# Greasy Strand, Acidic Loop: An Antibody Fv Against a DUF2795 Domain

What chemical problem does this site pose? The target is a DUF2795 domain-containing protein from Streptosporangiales. The surface facing the antibody is mixed. A nonpolar strand near the start of the chain (Ala2, Val3, Val4) lies close to alanine-rich helices, while acidic residues such as Glu10, Asp62 and Asp63 sit around them. A binder has to cover the greasy parts without wasting the charged ones.

Target sequence: MAVVDPIRVEDALTRFPYPGRREQLQDHARRTGAGDDVVAALGAIPSGVYRSSAEVMRAVADDSDPDVP

Starting binder, heavy then light variable domain: VH: QVQLVQSGAEVKKPGSSVKVSCKASGGSIRIYRISWVRQAPGQGLEWMGWIFSILGATNYAQKFQGRVIITADESSNTAYMELNSLKSEDTAVYYCAKSMNKRVRNVIILTSQALDIWGQGTMVTVSS VL: DIVLTQTPLSLPVSLGDQASISCRSSQSLERFFGLQLLHWYLQKPGQSPKLLIYKASKRFSGVPDRFSGSGSGTDFTLKISRVEAEDLGVYFCSQDYYNSPRTFGAGTKLELK

A model of the two together, with the target as the first chain:
């Protein structure tokens, strides 16, 4: 069980060449040396094309559902 | 359902210590960030600190640094707040509360620290 | 520390009124272009606080839709479209901005005229 602060996800996407798909974001994070936890957090966002880091970070940080045990 | 149940009211003398417990049910305290918040009679809310057991981390408000100790026992699913060197101005209701988090498979994402579940409160009265 | 200033501190109402409560932050609470790290709690007489609104505008589970939150950056508002007796109590805003100590506003007491 890993804990991810969204800022670590943001740091892992530095210089990503937008636009990109979820899988490309994950690959970039791996190449920048991000941990498996950051890569997994990126895998949790909806599939599709992301046009900026802001759009990605809103998807990562979206907490529209209550905490589930 | 997640619930937080706190220990009972306490009456203490100045200079002594109090240790308030906060038992979780319906979920593991290991994966919750537990905050302690107090409220003096007729006053607002004052954050004291938090513990996040999965990270092995604590954080204390500067006002309480050196007087407060926040711990957790994962085997009993219970968090504790100990306040030392009590003064009359420490008379308050002490609450534990857990932060919201987003869980996706084996990852917890710290998207918001809003306090979604609160204990019932523990009145601590400090008088001579 | 981030200071949250609530206005008014006391809000007398009649049942059925619309109520509006302001929370102003000493610095922006925005993260990731639109994520607002401000939350609203209600403490009814004799009870522990309960979460109403998180991330400025999201209603917590079980909160009636007469409660709504809005705002961004430094200025936030909680509105109650039709006040009911069960809504009386003290409303607190709170922030959990990244790496800052958590703080609360002083509270707004919603009470009958």
């Amino acid at each position: 069980m890993a804990v991810v602060d969204p800022i670590r996800v943001e740091d892992a996407l530095t210089r990503f060449p937008y636009p990109g798909r979820r899988e490309q974001l994950q690959d970039h994070a791996r190449r920048t040396g991000a941990g498996d936890d950051v890569v997994a957090a990126l895998g949790a966002i909806p599939s599709g094309v992301y046009r900026s880091s802001a759009e990605v970070m809103r998807a990562v940080a979206d907490d529209s559902d209550p905490d589930v045990p | 359902q997640v619930q937080l149940v706190q220990s009972g009211a306490e009456v203490k003398k100045p200079g002594s210590s109090v240790k308030v417990s906060c038992k979780a049910s319906g979920g593991s305290i290991r994966i919750y960030r537990i905050s302690w918040v107090r409220q003096a009679p007729g006053q607002g809310l004052e954050w004291m600190g938090w513990i996040f057991s999965i990270l092995g981390a604590t954080n204390y408000a500067q006002k309480f640094q050196g007087r407060v100790i926040i711990t957790a026992d994962e085997s009993s699913n219970t968090a504790y707040m100990e306040l030392n060197s009590l003064k009359s101005e420490d008379t308050a209701v002490y609450y534990c509360a857990k932060s919201m988090n987003k869980r996706v498979r084996n990852v917890i994402i710290l998207t918001s620290q809003a306090l979604d579940i609160w204990g019932q409160g523990t009145m601590v009265t400090v008088s001579s | 520390d981030i200071v949250l200033t609530q206005t008014p501190l006391s809000l007398p109402v009649s049942l059925g009124d619309q109520a509006s409560i302001s929370c102003r932050s000493s610095q922006s609470l925005e993260r990731f272009f639109g994520l607002q790290l401000l939350h609203w709690y209600l403490q009814k007489p004799g009870q522990s606080p309960k979460l109403l609104i998180y991330k400025a505008s999201k209603r917590f589970s079980g909160v009636p839709d007469r409660f709504s939150g809005s705002g961004s950056g430094t200025d936030f508002t909680l509105k109650i479209s039709r006040v009911e007796a069960e809504d009386l109590g003290v409303y607190f805003c709170s922030q959990d901005y990244y790496n800052s100590p958590r703080t609360f506003g002083a509270g707004t007491k919603l009470e009958l005229k």

Binder residues carry the prefix H: or L: for their chain and are numbered sequentially along it, not by an antibody scheme; target residues carry no prefix. Nothing here has been measured in a laboratory: the structures are modelled, and each effect is called from how favorably a structure prediction model rates the interface.

In the starting model, CDR-H3 runs along the strand, with H:Ile108 pairing backbone to backbone with Ala2 and Val4. CDR-L1 covers the helices, and L:Arg31 forms a salt bridge with Glu10. Each variant below is compared with the reference, meaning the best design so far.

## CDR-L1 near Ala61, CDR-H3 near Ala2

What happens when a leucine in CDR-L1 changes only its branching, as in L:p.Leu35Ile?

Prediction: binding is stronger, and this variant becomes the reference. L:Leu35 only grazes Arg58 and Ala61, whereas L:Ile35 packs against Ala61. The isoleucine is no larger, so its different shape probably suits this small nonpolar neighbor better.

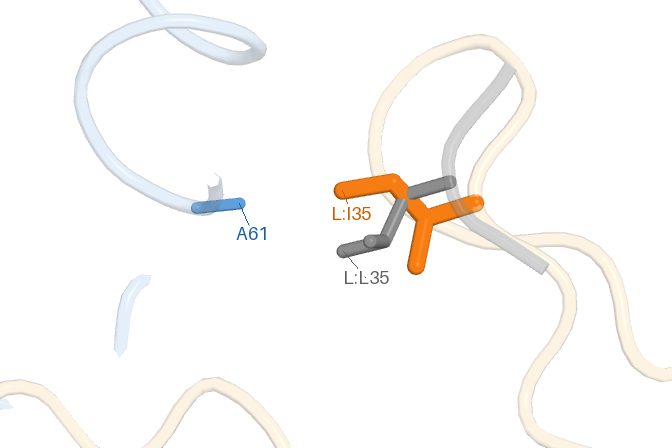
Close-up of L:p.Leu35Ile with the target's Ala61; the old side chain is gray, the new one orange and the target blue. Each close-up shows one of several predicted models, with close polar atoms joined by dashes; the discussion ignores those that don't recur across predictions.

Does the CDR-H3 residue beside the strand need a side chain at all? The edit is H:p.Asn106Gly.

Prediction: binding is weaker, so the reference stays. The backbone hydrogen bond between residue 106 and Ala2 survives, so the contacts do not explain the drop. Glycine is more flexible than asparagine, and a looser loop is one possible reason.

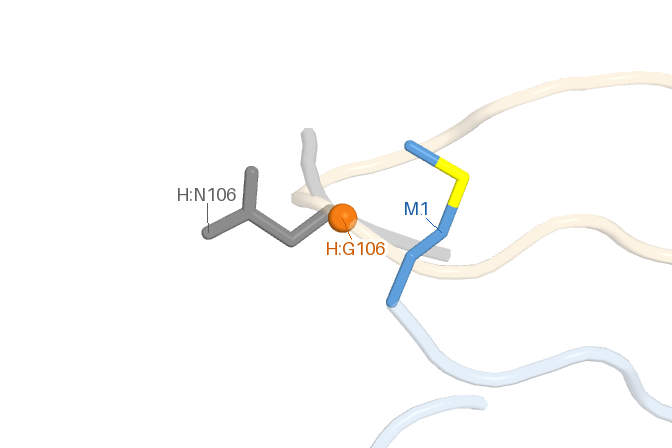
Close-up of H:p.Asn106Gly with the target's Met1.

Can the new isoleucine in CDR-L1 be trimmed further, with L:p.Ile35Val?

Prediction: this variant scores below the reference, which keeps L:Ile35. The isoleucine packs on Ala61, but the valine hardly reaches it. Valine is one carbon smaller, which probably leaves the contact thin.

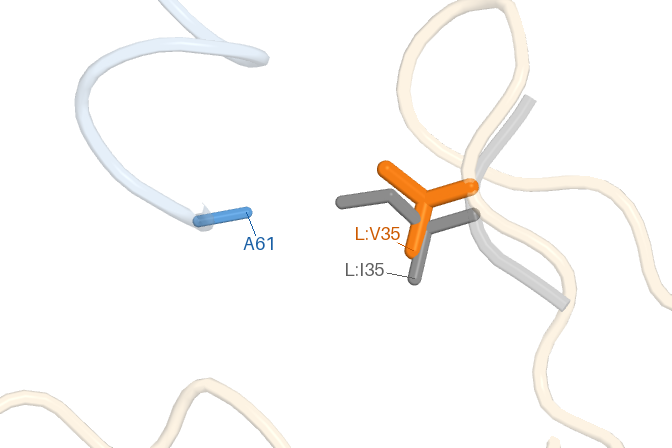
Close-up of L:p.Ile35Val with the target's Ala61.

What if both chains are reworked together, with H:p.Ile54Pro/H:p.Val107Trp/L:p.Arg31Lys/L:p.Phe33Leu?

Prediction: binding is much weaker, and none of these edits is kept. In the reference, H:Ile54 packs on Met1 and Val3, H:Val107 on Val4, Ala40 and Ala41, and L:Phe33 on Ser53, Ala54 and Met57. L:Arg31 packs on Ile7 and pairs with Glu10. The model places none of the replacements reliably. The bulk of tryptophan beside small alanines may be a problem, but the edits came together and the blame cannot be divided.

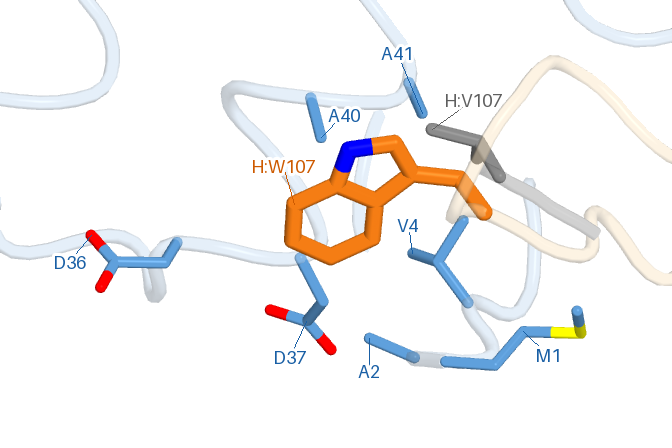
Close-up of H:p.Val107Trp with target residues including Val4, Ala40 and Ala41.

## CDR-H3 between the acidic loop and Ala44

How much rests on the lysine in CDR-H3? The edit is H:p.Lys102Ser.

Prediction: the variant scores far below the reference, so the lysine stays. The side chain of H:Lys102 hydrogen-bonds to the backbone of Ala59, Val60 and Asp62, and it packs on Asp63. The serine has no dependable position in the model. It is short and uncharged, so it probably cannot replace a long, positive side chain among acidic residues.

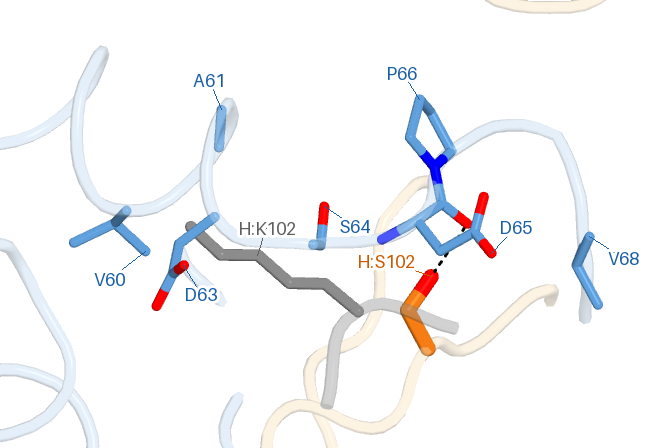
Close-up of H:p.Lys102Ser with target residues including Val60, Ala61 and Asp63.

Will the spot facing Ala44 accept a negative charge, as in H:p.Val104Asp?

Prediction: binding is impaired, and the valine is retained. Both the old and the new residue pack on Ala44, and H:Met100 even gains a contact with Pro66. The likely cost is chemical: a charged aspartate gains little from a nonpolar alanine.

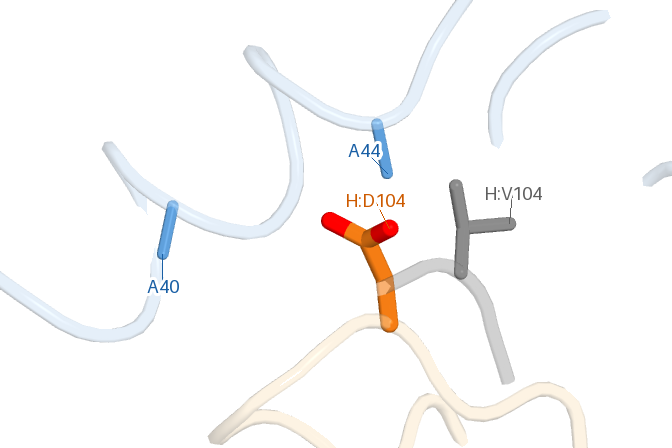
Close-up of H:p.Val104Asp with the target's Ala40 and Ala44.

What follows from changing polar and aromatic positions across both chains, with H:p.Tyr32Ser/H:p.Asn101Gln/H:p.Asn106Gly/L:p.Arg31Tyr?

Prediction: binding is weaker, and the reference is unchanged. There, H:Tyr32 packs on Asp67, H:Asn101 skims Asp65, Pro66 and Asp67, H:Asn106 shares a backbone hydrogen bond with Ala2, and L:Arg31 holds Ile7 and Glu10. None of the new residues is placed with confidence. H:p.Asn106Gly already scores lower alone, and tyrosine lacks arginine's positive charge for Glu10, but the shares of the loss remain unknown.

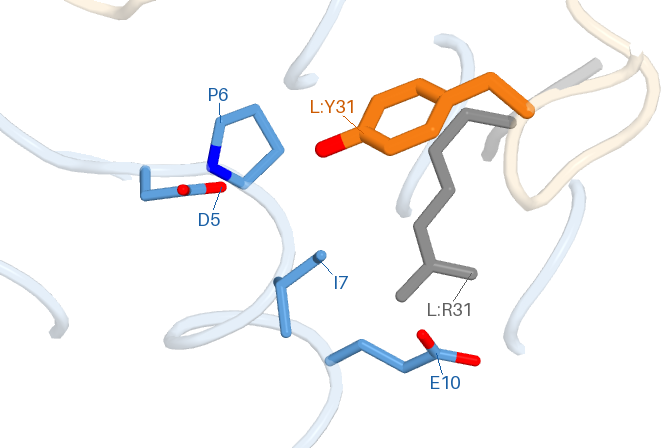
Close-up of L:p.Arg31Tyr with target residues including Ile7 and Glu10.

## CDR-L1 over Pro6, Glu10 and Ala54

Can a positive charge replace an aromatic ring in the middle of CDR-L1? The edit is L:p.Phe32Arg.

Prediction: binding is much weaker, so L:Phe32 remains. The phenylalanine packs on Pro6, Ile7, Met57 and Ala61, a largely nonpolar set. The arginine is not confidently positioned. Putting a charge where greasy contacts are needed is the probable fault.

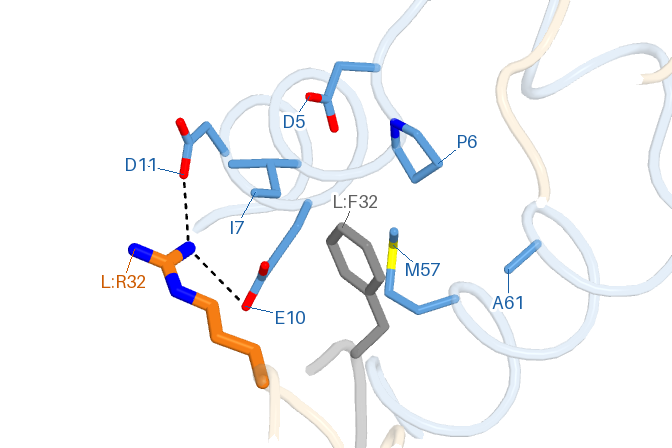
Close-up of L:p.Phe32Arg with target residues including Pro6, Ile7 and Met57.

And if the neighboring arginine gives up its charge, with L:p.Arg31Ser?

Prediction: this variant, too, falls far below the reference, and the arginine is kept. L:Arg31 packs on Ile7 and forms a salt bridge with Glu10; the serine's placement is uncertain. A small, neutral side chain cannot form that salt bridge, which probably accounts for much of the loss.

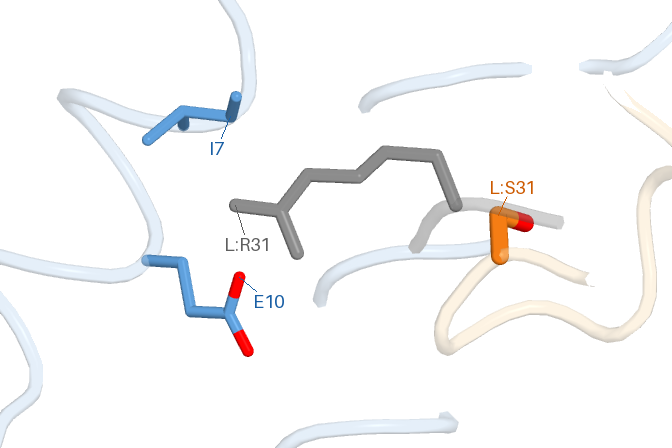
Close-up of L:p.Arg31Ser with the target's Ile7 and Glu10.

Does a hydroxyl group on the next ring matter, as in L:p.Phe33Tyr?

Prediction: binding is about the same, and the reference keeps phenylalanine. The tyrosine still packs on Ala54 and Met57 but drops Ser53, while its backbone hydrogen-bonds to Arg58. Elsewhere, L:Tyr98 gains a hydrogen bond to Asp5, H:Leu110 loses its packing on Asp5, and L:Phe32 loses Ile7. These gains and losses may roughly cancel.

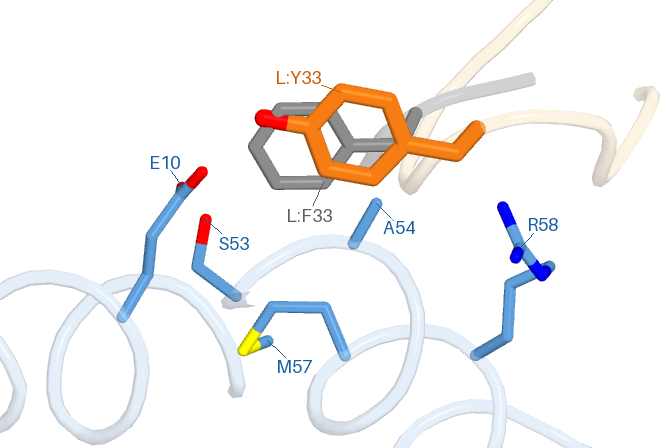
Close-up of L:p.Phe33Tyr with target residues including Ala54, Met57 and Arg58.

What if larger rings enter CDR-H3 while CDR-L1 loses one, with H:p.Ile108Phe/H:p.Ile109Tyr/H:p.Ser112Ala/L:p.Phe33Leu?

Prediction: binding is much weaker, and nothing is carried forward. In the reference, H:Ile108 packs on Met1 and Val3 and pairs through its backbone with Ala2 and Val4. H:Ile109 packs on Pro6 and Val60, H:Ser112 makes only slight contact with Asp63, and L:Phe33 covers Ser53, Ala54 and Met57. The model gives no trustworthy position for any replacement. Extra bulk along the strand may be disruptive, though the edits cannot be separated.

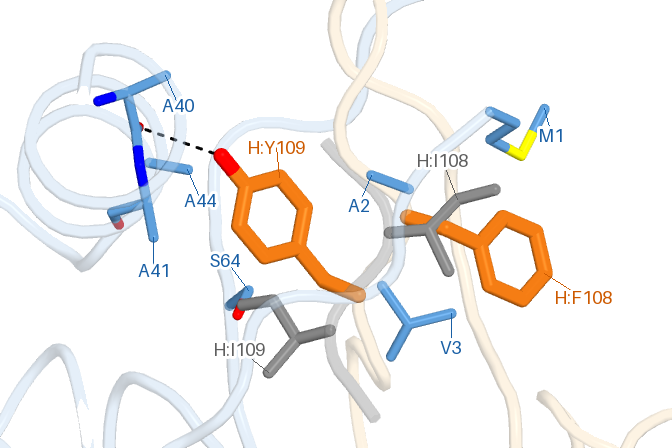
Close-up of H:p.Ile108Phe/H:p.Ile109Tyr with target residues including Met1, Val3 and Ala41.

## From the Asp63 loop to Met1

Can the start of CDR-H3 make more of the acidic loop, with H:p.Met100Arg?

Prediction: binding is stronger, and the arginine joins the reference. H:Met100 scarcely meets Asp63, while the side chain of H:Arg100 hydrogen-bonds to that residue's backbone. The gain comes despite the loss of L:Phe33's packing on Met57 and of the salt bridge from L:Lys58 to Asp62. A positive side chain probably suits this acidic loop better than a greasy one.

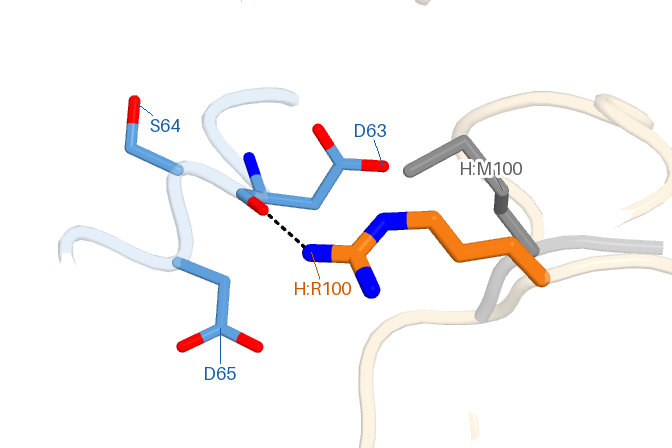
Close-up of H:p.Met100Arg with the target's Asp63, Ser64 and Asp65.

Is an aromatic ring needed at all beside Ala54? The edit is L:p.Phe33Ser.

Prediction: there is no clear change, so phenylalanine stays for now. Both residues pack on Ala54, and the serine's backbone adds a hydrogen bond to Arg58. Ala54 is small, so a small partner may be enough.

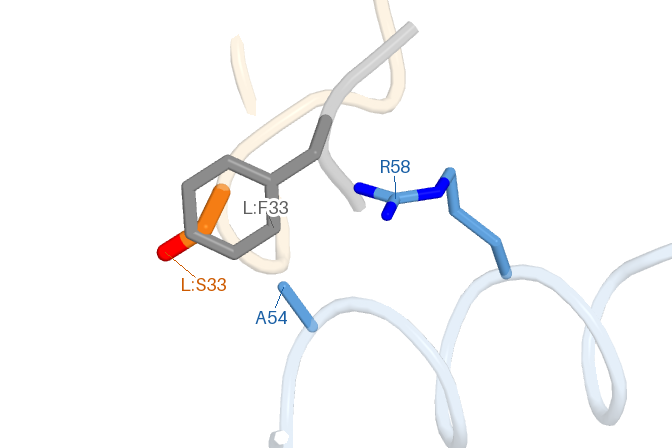
Close-up of L:p.Phe33Ser with the target's Ala54 and Arg58.

What does a negative charge do near the start of the strand, with H:p.Asn106Asp?

Prediction: the variant scores level with the reference, which keeps asparagine. The backbone hydrogen bond to Ala2 remains, and the aspartate also packs on Met1. Aspartate is close to asparagine in size, which may be why little changes.

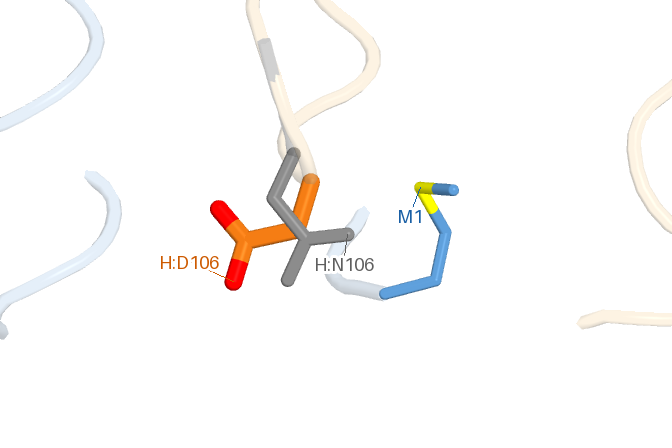
Close-up of H:p.Asn106Asp with the target's Met1.

How do several exchanges fare together in H:p.Arg103Leu/H:p.Val107Ile/L:p.Phe32Leu/L:p.Phe33Ser?

Prediction: binding is stronger, and all four edits enter the reference. H:Leu103 packs on Met1, which H:Arg103 only brushed. H:Ile107 keeps Ala40 and exchanges Val4 for Ala41. L:Leu32 holds Pro6 and Met57 and adds Ile7 and Glu10, while L:Ser33 still packs on Ala54. Better nonpolar coverage may be the reason. L:p.Phe33Ser changes little alone, but credit among the others stays open.

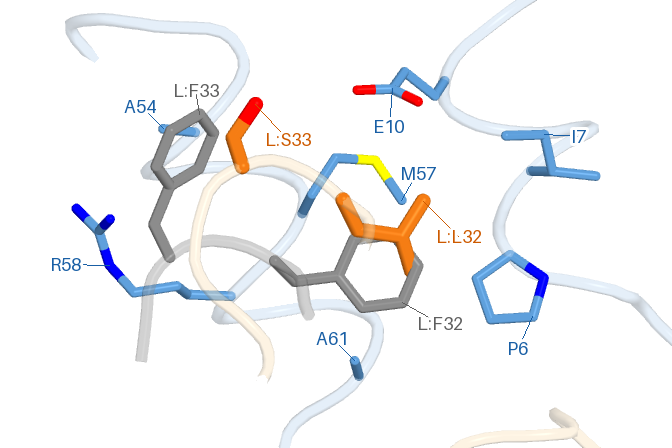
Close-up of L:p.Phe32Leu/L:p.Phe33Ser with target residues including Pro6, Ile7, Glu10 and Ala54.

Does a slightly larger nonpolar residue help against Ala44, as in H:p.Val104Ile?

Prediction: binding is essentially unchanged, and valine is kept. Either residue packs on Ala44, and L:Ser33 gains a hydrogen bond to Glu10. The valine probably already fills the need here.

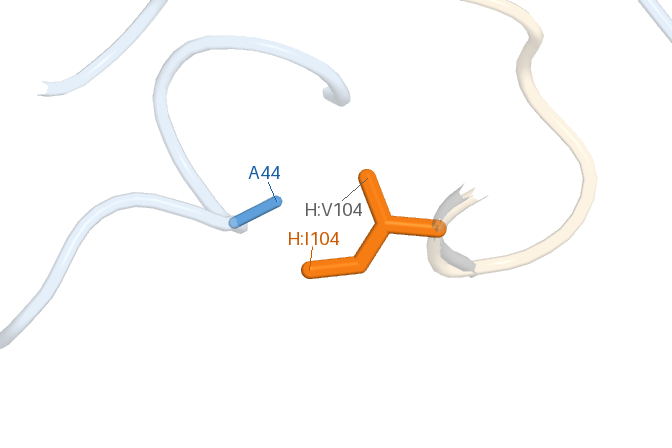
Close-up of H:p.Val104Ile with the target's Ala44.

Are the two long, positive side chains interchangeable in CDR-L2? The edit is L:p.Lys55Arg.

Prediction: binding is weaker, so the lysine stays. Both residues hydrogen-bond to the backbone of Ala61 and form a salt bridge with Asp63. The listed contacts therefore offer no explanation.

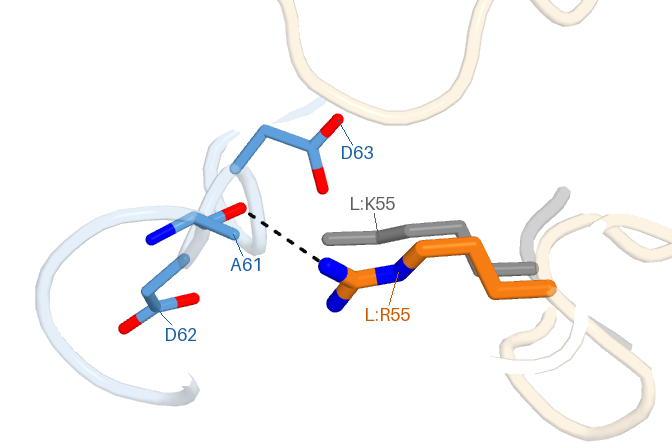
Close-up of L:p.Lys55Arg with the target's Ala61, Asp62 and Asp63.

Does H:p.Asn106Asp behave differently now that its surroundings have changed?

Prediction: once more there is no real difference, and the reference stands. This time H:Asn106 packs on Met1, whereas the aspartate forms the backbone hydrogen bond with Ala2 instead. One contact seems to replace the other.

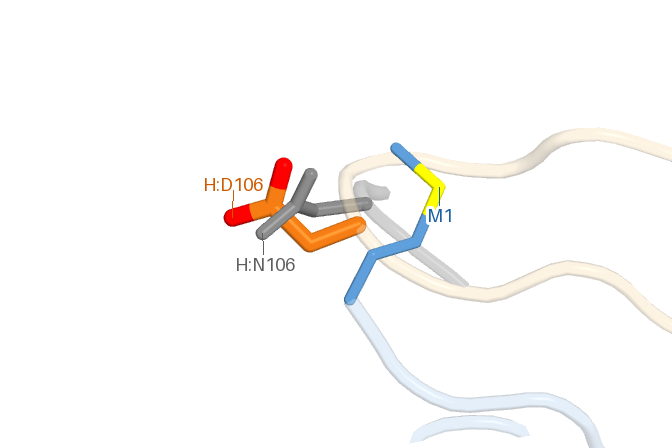
Close-up of H:p.Asn106Asp, in the later reference, with the target's Met1.

## The whole interface

Which design ends up best? It is the variant that brought in H:p.Arg103Leu/H:p.Val107Ile/L:p.Phe32Leu/L:p.Phe33Ser, on top of L:p.Leu35Ile and H:p.Met100Arg. It is predicted to bind far more strongly than the starting design.

Final binder, heavy then light variable domain: VH: QVQLVQSGAEVKKPGSSVKVSCKASGGSIRIYRISWVRQAPGQGLEWMGWIFSILGATNYAQKFQGRVIITADESSNTAYMELNSLKSEDTAVYYCAKSRNKLVRNIIILTSQALDIWGQGTMVTVSS VL: DIVLTQTPLSLPVSLGDQASISCRSSQSLERLSGIQLLHWYLQKPGQSPKLLIYKASKRFSGVPDRFSGSGSGTDFTLKISRVEAEDLGVYFCSQDYYNSPRTFGAGTKLELK

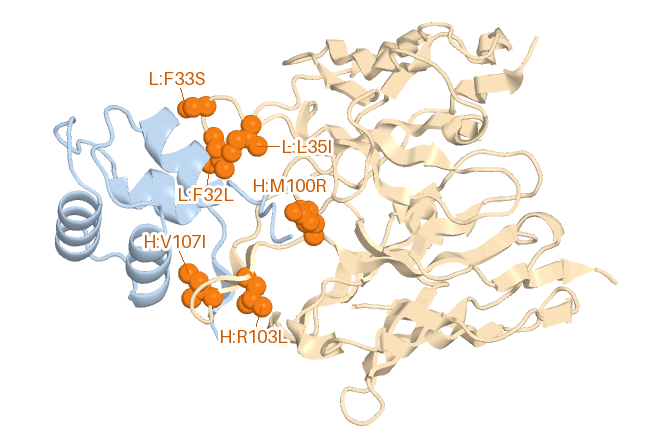
The whole final complex, with the target pale blue, the binder pale orange and the side chains that differ from the start shown as orange spheres.

## What this target wants from a binder

Which positions carry the interface? The predictions favor positive side chains around the acidic residues: H:Lys102 and H:Arg100 at the Asp62 and Asp63 loop, L:Arg31 at Glu10, and L:Lys55 at Asp63. Serine is costly at H:102 and L:31, and even arginine scores lower than lysine at L:55.

Where should the binder be greasy? L:32 favors a nonpolar residue over Pro6 and Met57, and arginine fails there. L:35 favors isoleucine over leucine or valine, and H:104 accepts valine or isoleucine but not aspartate. H:Leu103 and H:Ile107 belong to the best design, though their separate value is untested.

Where is there freedom, and where is caution wise? L:33 tolerates phenylalanine, tyrosine or serine. H:106 takes asparagine or aspartate, but glycine scores lower. Bulky rings at H:107, H:108 and H:109 appear only in combinations that score far worse, so avoiding them is sensible but unproven.